# Side-chain requirements of a minibinder against a bacterial N-acetyltransferase

The binding site on this N-acetyltransferase from the Terrabacteria group posed a mixed chemical problem. Exposed backbone groups needed hydrogen-bond partners, yet they lay among both hydrophobic and charged side chains. All structures and binding outcomes described here were computed, not measured.

Target sequence: MGLTLRAARPGEAAELTELVMRSKAHWGYDEEFLDRVRPALTVGDHQLPTTVVAEYDGREAGVATLIGEPPEGELDLLFVDPWAIGLGIGKALFLDSLDRARLRGFTRLLIESDPYAEEFYLHMGAVRIGETVSSATGRSLPLLAYEV

Starting minibinder: QIDPFERIYEFFSEVDPNEEFSEKGGEAFLEVFNKWENGEIDLYGEEAREKFVEIFKEKMKDNPELLAKYSLEELWDYALDAYVETKYPPGVR

Predicted starting complex, target first:
């Protein structure tokens, strides 16, 4: 009952990708944009062992993935399914990612934020350190860092 | 689409079943939010938390025993979490 976190299971890549795409679409991006970002936001089978899934009342609600090599990590994915927005899923996944980052020996976690999501990360304590250019769309993205 | 302010009133109703509590908790949150929008205070600082506590106590001055059951500072922190997560759900790239 309530919120739990678990590792992704074999066979979940496609449904987790659809969760990510539903979350991305929440901000109103058009189909052309969503098609363009989809490859960068696709969950691969090889990523499942290091992908964390949030469940709320037994239903999949969010997903997060860390990548990188010490000392510098990247928050590769952090998304909440629209039905579960406002239930604490994002914060839980973010805090879990920080714990995993510490265990992996990261001293800093980089975040290439969706522009619409920047305020979430600032609220969590990340700091804007600049900007980066999306290879998928060419748009400028907030680049944030969290000192782990 | 989820309305962040509707979520705030919902949050306070989850804390306590008293209708005045949820109504005035939401109103107190909104007053602090408006001060931030007007450039009067920093939303993520101690000033906002202190202002919320001040306003909520004033709005509930006829029923202070109800407020005494809670840490109003923690309620501000949780309410702000709910607002931010609803308005700005996480995402990358």
């Amino acid at each position: 009952m309530g919120l739990t976190l678990r590792a992704a299971r074999p066979g979940e890549a496609a449904e987790l990708t659809e969760l990510v795409m539903r979350s991305k679409a929440h901000w109103g991006y058009d189909e052309e944009f969503l098609d363009r970002v989809r490859p960068a936001l696709t969950v691969g089978d090889h990523q499942l062992p290091t992908t964390v899934v949030a469940e709320y009342d037994g239903r999949e609600a969010g997903v997060a993935t860390l990548i990188g090599e010490p000392p510098e990590g990247e928050l590769d994915l952090l998304f909440v399914d629209p039905w579960a927005i406002g239930l604490g899923i994002g914060k839980a996944l973010f805090l879990d990612s920080l714990d995993r980052a510490r265990l992996r020996g990261f001293t800093r976690l980089l975040i290439e934020s969706d522009p619409y999501a920047e305020e979430f990360y600032l609220h969590m304590g990340a700091v804007r350190i600049g900007e980066t250019v999306s290879s998928a769309t060419g748009r400028s993205l907030p680049l944030l860092a969290y000192e782990v | 689409q989820i309305d962040p302010f509707e979520r705030i009133y919902e949050f306070f109703s989850e804390v306590d079943p008293n209708e005045e509590f949820s109504e005035k908790g939401g109103e107190a949150f909104l007053e602090v939010f408006n001060k931030w929008e007007n450039g009067e205070i920093d939303l993520y600082g101690e000033e906002a938390r202190e202002k919320f506590v001040e306003i909520f106590k004033e709005k509930m001055k006829d029923n202070p025993e109800l407020l005494a059951k809670y840490s109003l500072e923690e309620l501000w922190d949780y309410a702000l979490d709910a607002y931010v997560e609803t308005k700005y759900p996480p995402g990358v790239r």

The 93-residue binder met the target mainly through helix 5 and the C-terminal tail that followed it. Each variant was made from, and compared with, the running best. Mutated positions all belong to the binder, and target residues are marked as such.

## Tyrosine in place of Thr86

Incorporating tyrosine in place of Thr86 reduced predicted affinity. In helix 5, threonine had only grazed target Ile85 and Gly86. The ring packed against that isoleucine, but binder Arg7 lost its hydrogen bond to the glycine's backbone, suggesting that the added bulk disturbed a neighbouring contact.

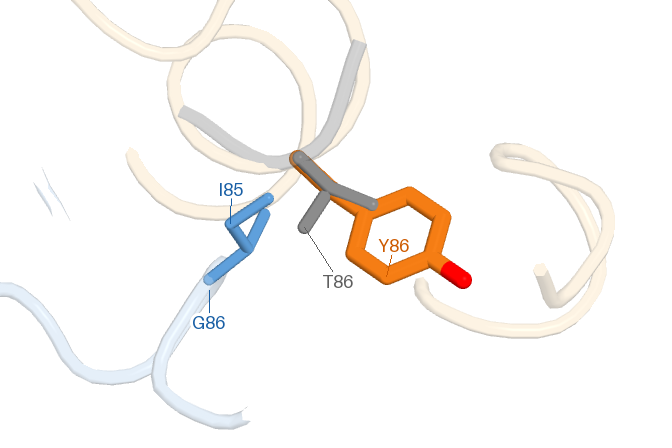
Tyrosine in place of Thr86 near target Ile85 and Gly86, with the old side chain gray, the new one orange and target residues blue. Only one of the repeated predictions is pictured each time, with dashes for its possible hydrogen bonds; the discussion ignores those that don't recur across predictions.

## Histidine, methionine and isoleucine in place of Glu85, Pro89 and Val92

This variant was predicted to bind far worse. Glu85 had hydrogen-bonded to the backbone of target Gly88. In the tail, Pro89 had rested on target Trp27 and Ile85, and Val92 on target Leu77 and Phe79. No reliable complex emerged, and the loss could not be assigned to one mutation.

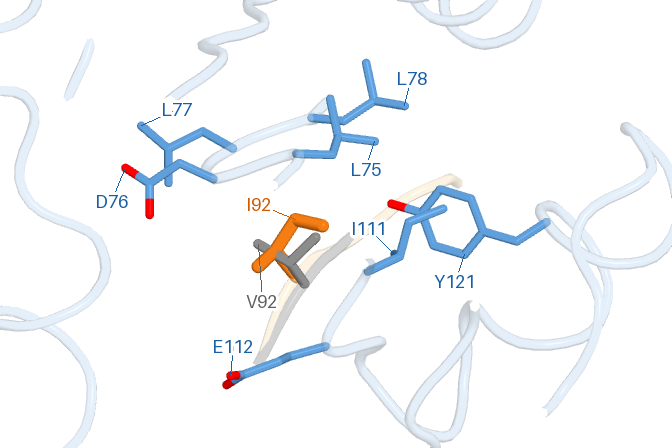
Isoleucine in place of Val92, with target Leu77, Leu78 and Tyr121.

## Proline in place of Leu80

For the variant with proline in place of Leu80, predicted affinity fell steeply. Leucine had packed against target His123, whereas the variant had no dependable binding mode. Proline lacks an amide hydrogen and probably disrupted helix 5.

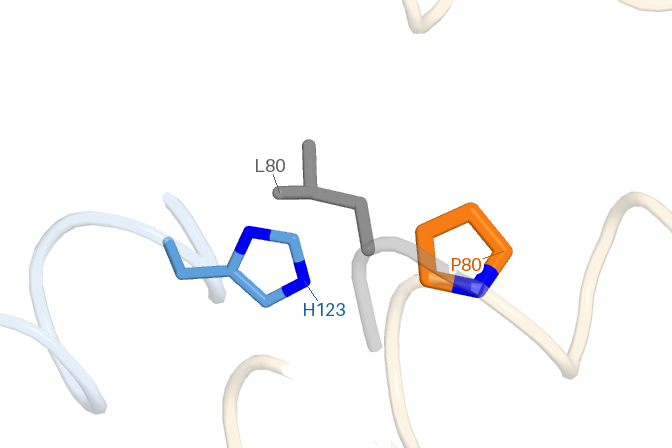
Proline in place of Leu80, beside target His123.

## Glutamine, arginine and leucine in place of Arg7, Glu85 and Val92

With these mutations, modelled binding came out much weaker than for the running best. Arg7, in helix 1, and Glu85 had hydrogen-bonded to the target backbone at Gly86 and Gly88, respectively. The variant could not be placed with confidence. Charge reversal at position 85 was one possible cause, but was not isolated.

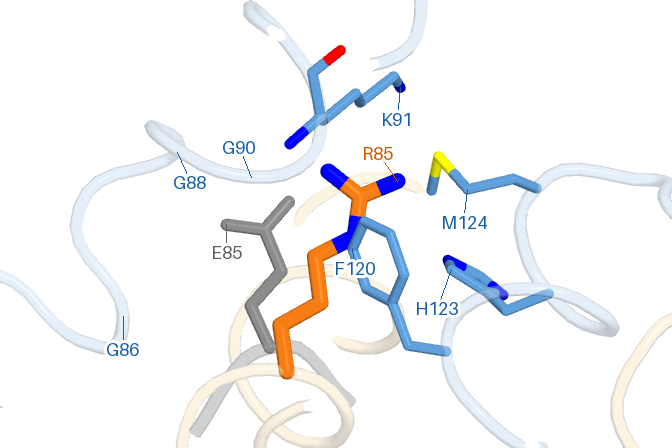
Arginine in place of Glu85, laid onto the earlier design's pose near target Gly88, Lys91 and Phe120.

## Glutamate in place of Asp81

The predicted affinity of this variant came out behind that of the running best. Asp81, in helix 5, had formed both a salt bridge with target Lys91 and a hydrogen bond to target His123. Glutamate kept the bridge but lost the hydrogen bond, so the shorter acid apparently fitted the two partners better.

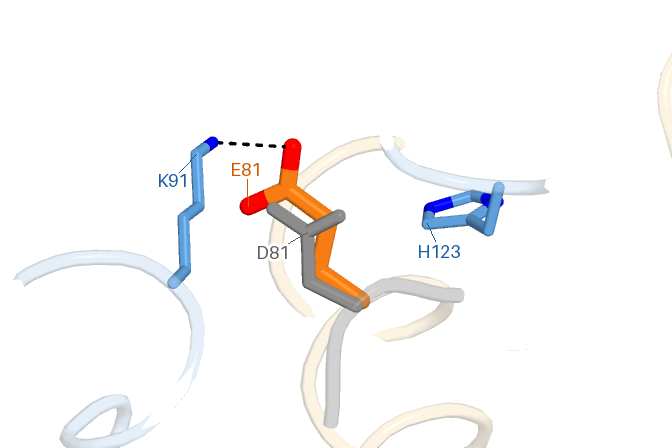
Glutamate in place of Asp81, with target Lys91 and His123.

## Phenylalanine, isoleucine and proline in place of Tyr44, Pro90 and Val92

Introducing these mutations sharply lowered predicted binding. Tyr44, in a loop, had hydrogen-bonded to target Glu119, and Pro90 had nestled against target Leu78, Val80 and Phe120. No trustworthy complex remained. Moving a proline may have reshaped the tail, although the individual effects were unresolved.

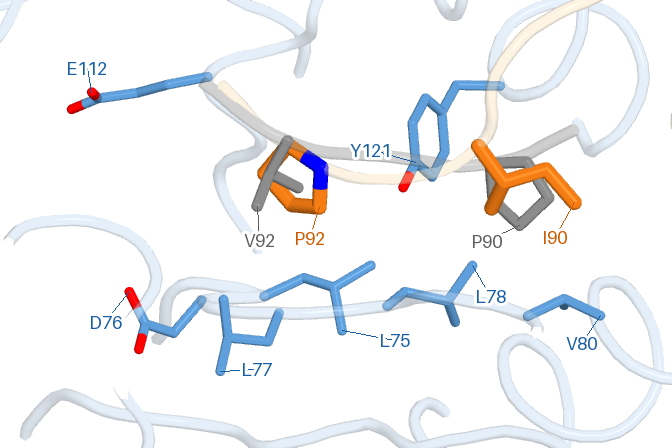
Proline in place of Val92 and isoleucine in place of Pro90, with target Leu77, Leu78 and Val80.

## Valine in place of Arg93

Incorporating valine at the C-terminus barely altered predicted affinity. Arginine's salt bridges with target Glu74 and Asp76 disappeared, while valine packed on target Leu41. The binder's backbone retained its hydrogen bonds to target Lys24, Glu112 and Arg139, which may have mattered more than the charge. Arg93 was kept.

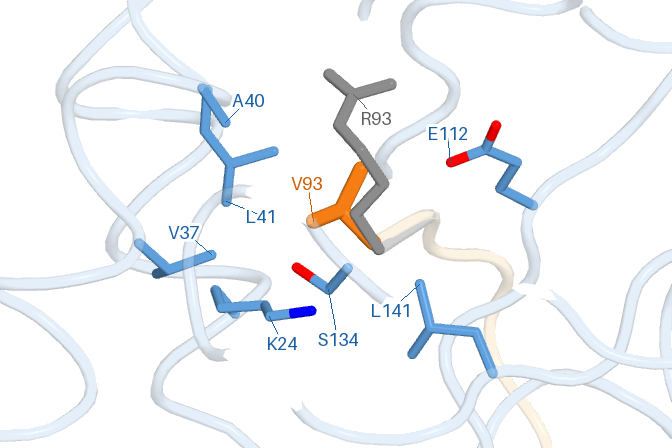
Valine in place of Arg93, with target Lys24, Leu41 and Glu112.

## Isoleucine in place of Arg93

The isoleucine variant was expected to bind about as well as the running best. It preserved the same backbone bonds and packed on target Leu41 and Leu141, while binder Gln1 gained contact with target His26. Hydrophobic packing may have offset the lost salt bridges. Arg93 again stayed.

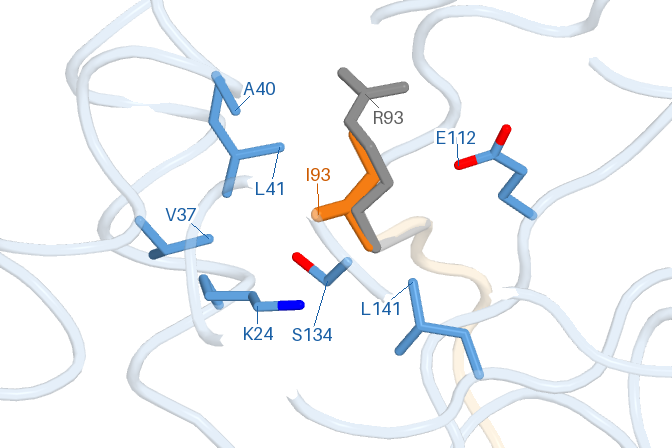
Isoleucine in place of Arg93, with target Leu41, Glu112 and Leu141.

## Lysine in place of Glu85

With lysine in place of Glu85, computed affinity fell drastically. This mutation alone left no credible binding mode. Target Gly88 lies just before a helix, where free backbone amides typically welcome a carboxylate. Lysine cannot accept their hydrogen bonds and may also have been repelled by target Lys91.

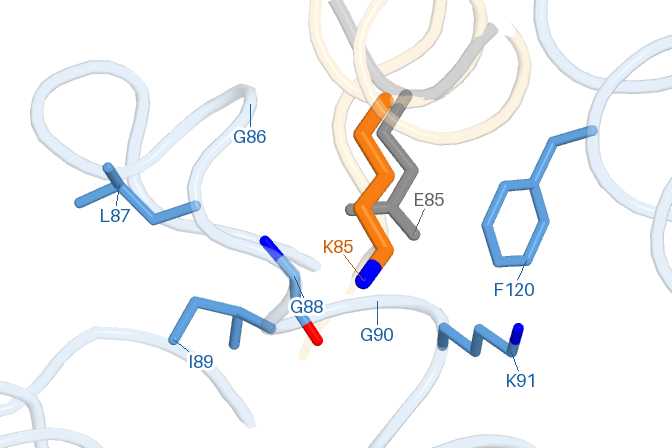
Lysine in place of Glu85, laid onto the earlier design's pose near target Gly88, Gly90 and Lys91.

## Glycine in place of Tyr44

With glycine in place of Tyr44, predicted binding came out stronger, and this variant became the running best. Tyrosine's contacts with target Glu119 and His123 vanished, and binder Arg7 gained packing on target Gly86. These contacts did not readily explain the gain; the ring may have been an awkward fit.

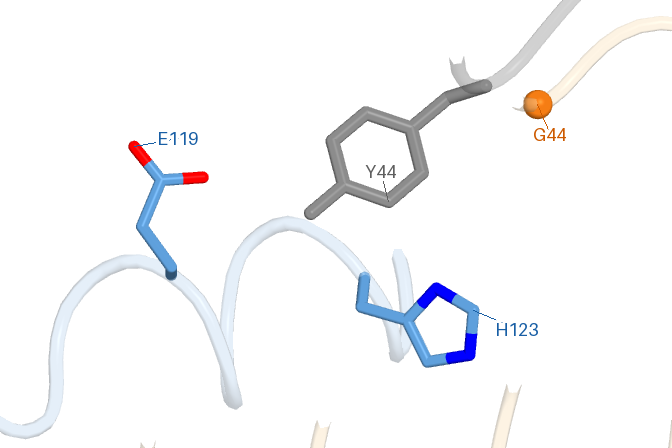
Glycine in place of Tyr44, with target Glu119 and His123.

## Aspartate, histidine and glutamate in place of Glu20, Trp36 and Gly44

The modelled affinity of this variant came out ahead, and all three mutations were carried forward. Positions 20 and 36, in helix 2, made no steady target contact before or after. Glu44 newly packed against and hydrogen-bonded to target His123, while binder Thr86 and Tyr88 lost packing on target Ile85 and Phe120, respectively. Glu44 was a plausible contributor, but was not tested separately.

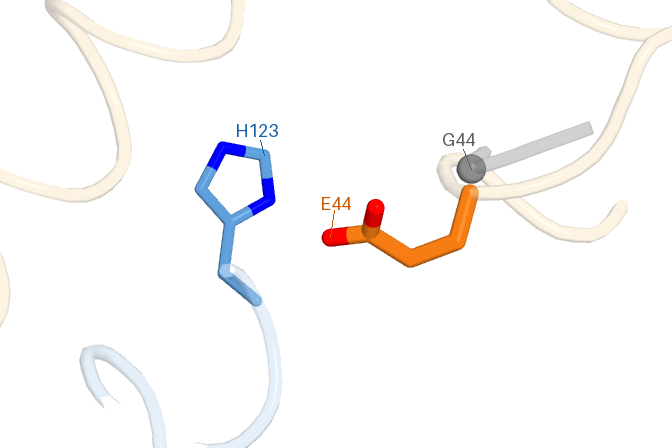
Glutamate in place of Gly44, beside target His123.

## Glutamine in place of Glu44

Introducing glutamine lowered predicted binding. The amide kept the hydrogen bond to target His123 but no longer packed against it. Because the two side chains are similar in size, the carboxylate's charge probably helped it engage the imidazole.

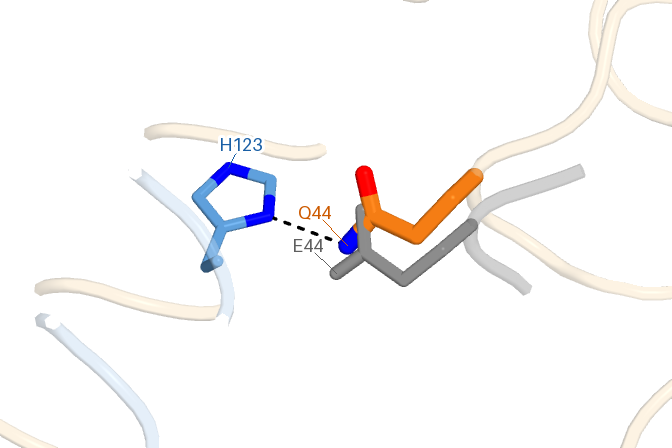
Glutamine in place of Glu44, beside target His123.

## Glutamine in place of Lys57

Incorporating glutamine in place of Lys57 left predicted affinity essentially unchanged. Neither side chain at this helix 3 position made steady contact with the target, and lysine was retained.

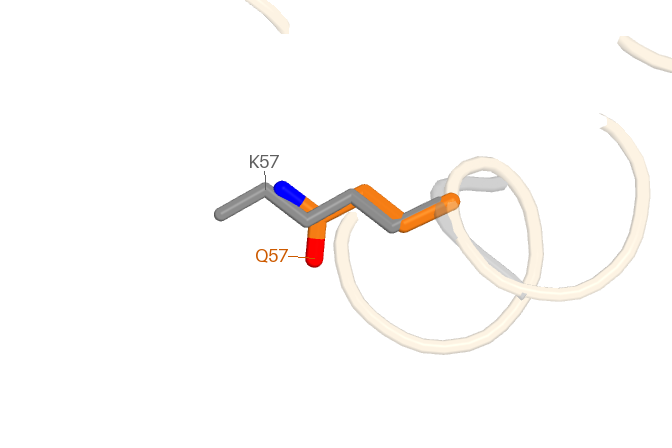
Glutamine in place of Lys57, with no target residue close enough to be drawn.

## Phenylalanine in place of Tyr9 and Glu44, valine in place of Thr86

This variant was computed to bind far worse. Position 9, in helix 1, stayed clear of the target. Phe44 packed on target His123 but could not hydrogen-bond to it. Val86 gained packing on target Ile85, as did binder Val84 and Tyr88 on target Phe120. The extra hydrophobic contact evidently did not compensate for the combined changes.

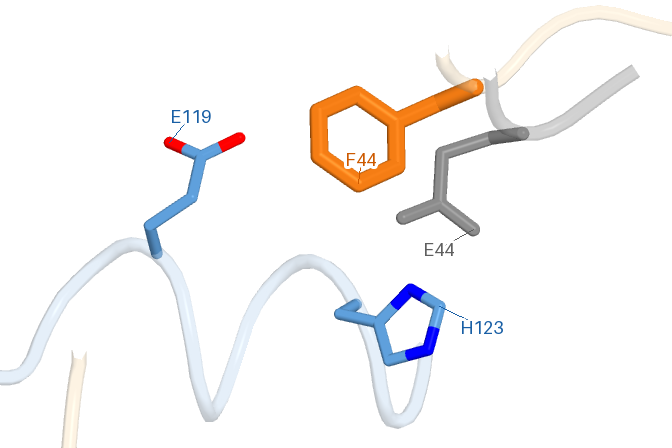
Phenylalanine in place of Glu44, with target Glu119 and His123.

## Isoleucine, phenylalanine and lysine in place of Val84, Tyr88 and Pro89

For this variant, predicted affinity fell substantially. Ile84 added target Phe120 to valine's contact with target His123, and Phe88, like tyrosine, rested on target Glu119. Lys89 kept proline's partners, adding hydrogen bonds to target Ser23 and packing on target His26. These richer contacts did not explain the decline. Losing proline's rigidity was one untested possibility.

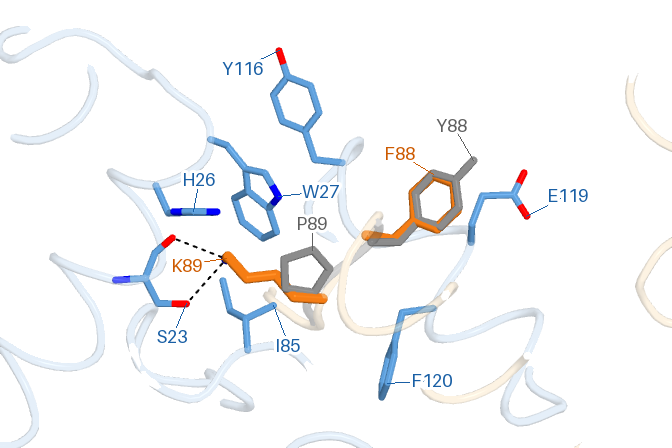
Lysine in place of Pro89 and phenylalanine in place of Tyr88, with target Ser23, Trp27 and Glu119.

## Leucine, tyrosine and isoleucine in place of Arg7, Glu85 and Gly91

With these mutations, expected binding came out far weaker. The binding mode became uncertain. Arg7 and Glu85 had both bonded to the target backbone, and the backbone of Gly91 had bonded to target Leu78, Asp114 and Tyr121. Isoleucine may have crowded that spot, but replacing Glu85 could itself have sufficed.

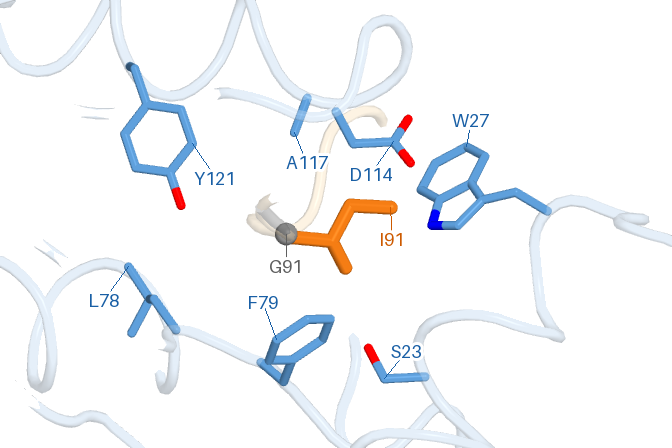
Isoleucine in place of Gly91, with target Leu78, Asp114 and Tyr121.

## Phenylalanine in place of Glu44

The predicted affinity of this single mutant came out behind that of the running best. The ring packed on target His123 without glutamate's hydrogen bond, consistent with a preference for an acid here. Binder Arg7 also shifted its backbone bonding from target Gly86 to target Trp83 and Ile85. The decline was smaller than when positions 9 and 86 also changed, suggesting that those mutations had added a cost.

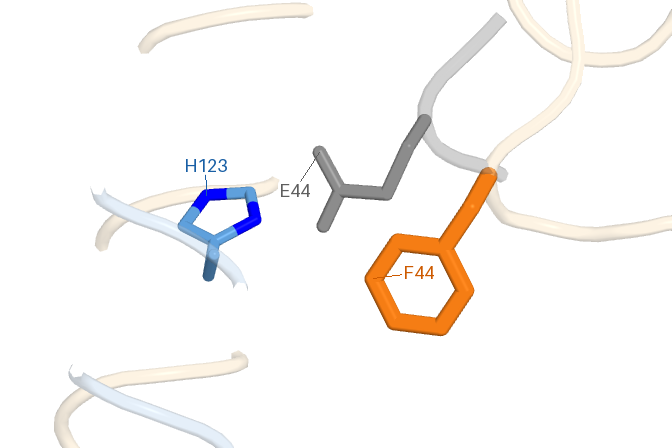
Phenylalanine in place of Glu44, beside target His123.

## The final design

The best design carried aspartate in place of Glu20, histidine in place of Trp36 and glutamate in place of Tyr44. It was predicted to bind far better than the starting design, with a confidently modelled interface.

Final minibinder: QIDPFERIYEFFSEVDPNEDFSEKGGEAFLEVFNKHENGEIDLEGEEAREKFVEIFKEKMKDNPELLAKYSLEELWDYALDAYVETKYPPGVR

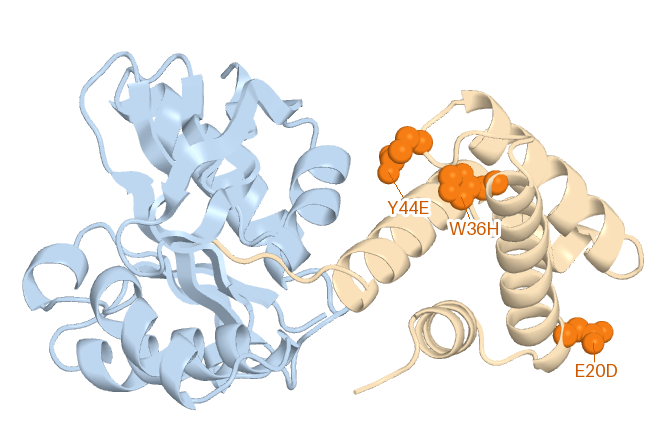
The final complex, with the target pale blue, the binder pale orange and side chains that differ from the start as orange spheres.

## What the target wants from a binder

The predictions favored acids at three binder positions: Glu85 against the backbone of target Gly88, the short Asp81 between target Lys91 and His123, and Glu44 against target His123. An intact helix 5 packed Leu80 and Val84 on that same histidine, while Arg7 bonded to the backbone of target Gly86.

The binder's tail supplied hydrophobic packing and backbone hydrogen bonds. The predictions favored keeping the compact Pro89, Pro90, Gly91 and Val92, although these were changed only in combinations. Position 93 accepted arginine, valine or isoleucine with its backbone bonds intact.

They disfavored positive charge at position 85, a longer acid at 81, proline at 80, tyrosine at 86, and an aromatic ring or neutral amide at 44. Additional contacts alone did not ensure stronger predicted binding.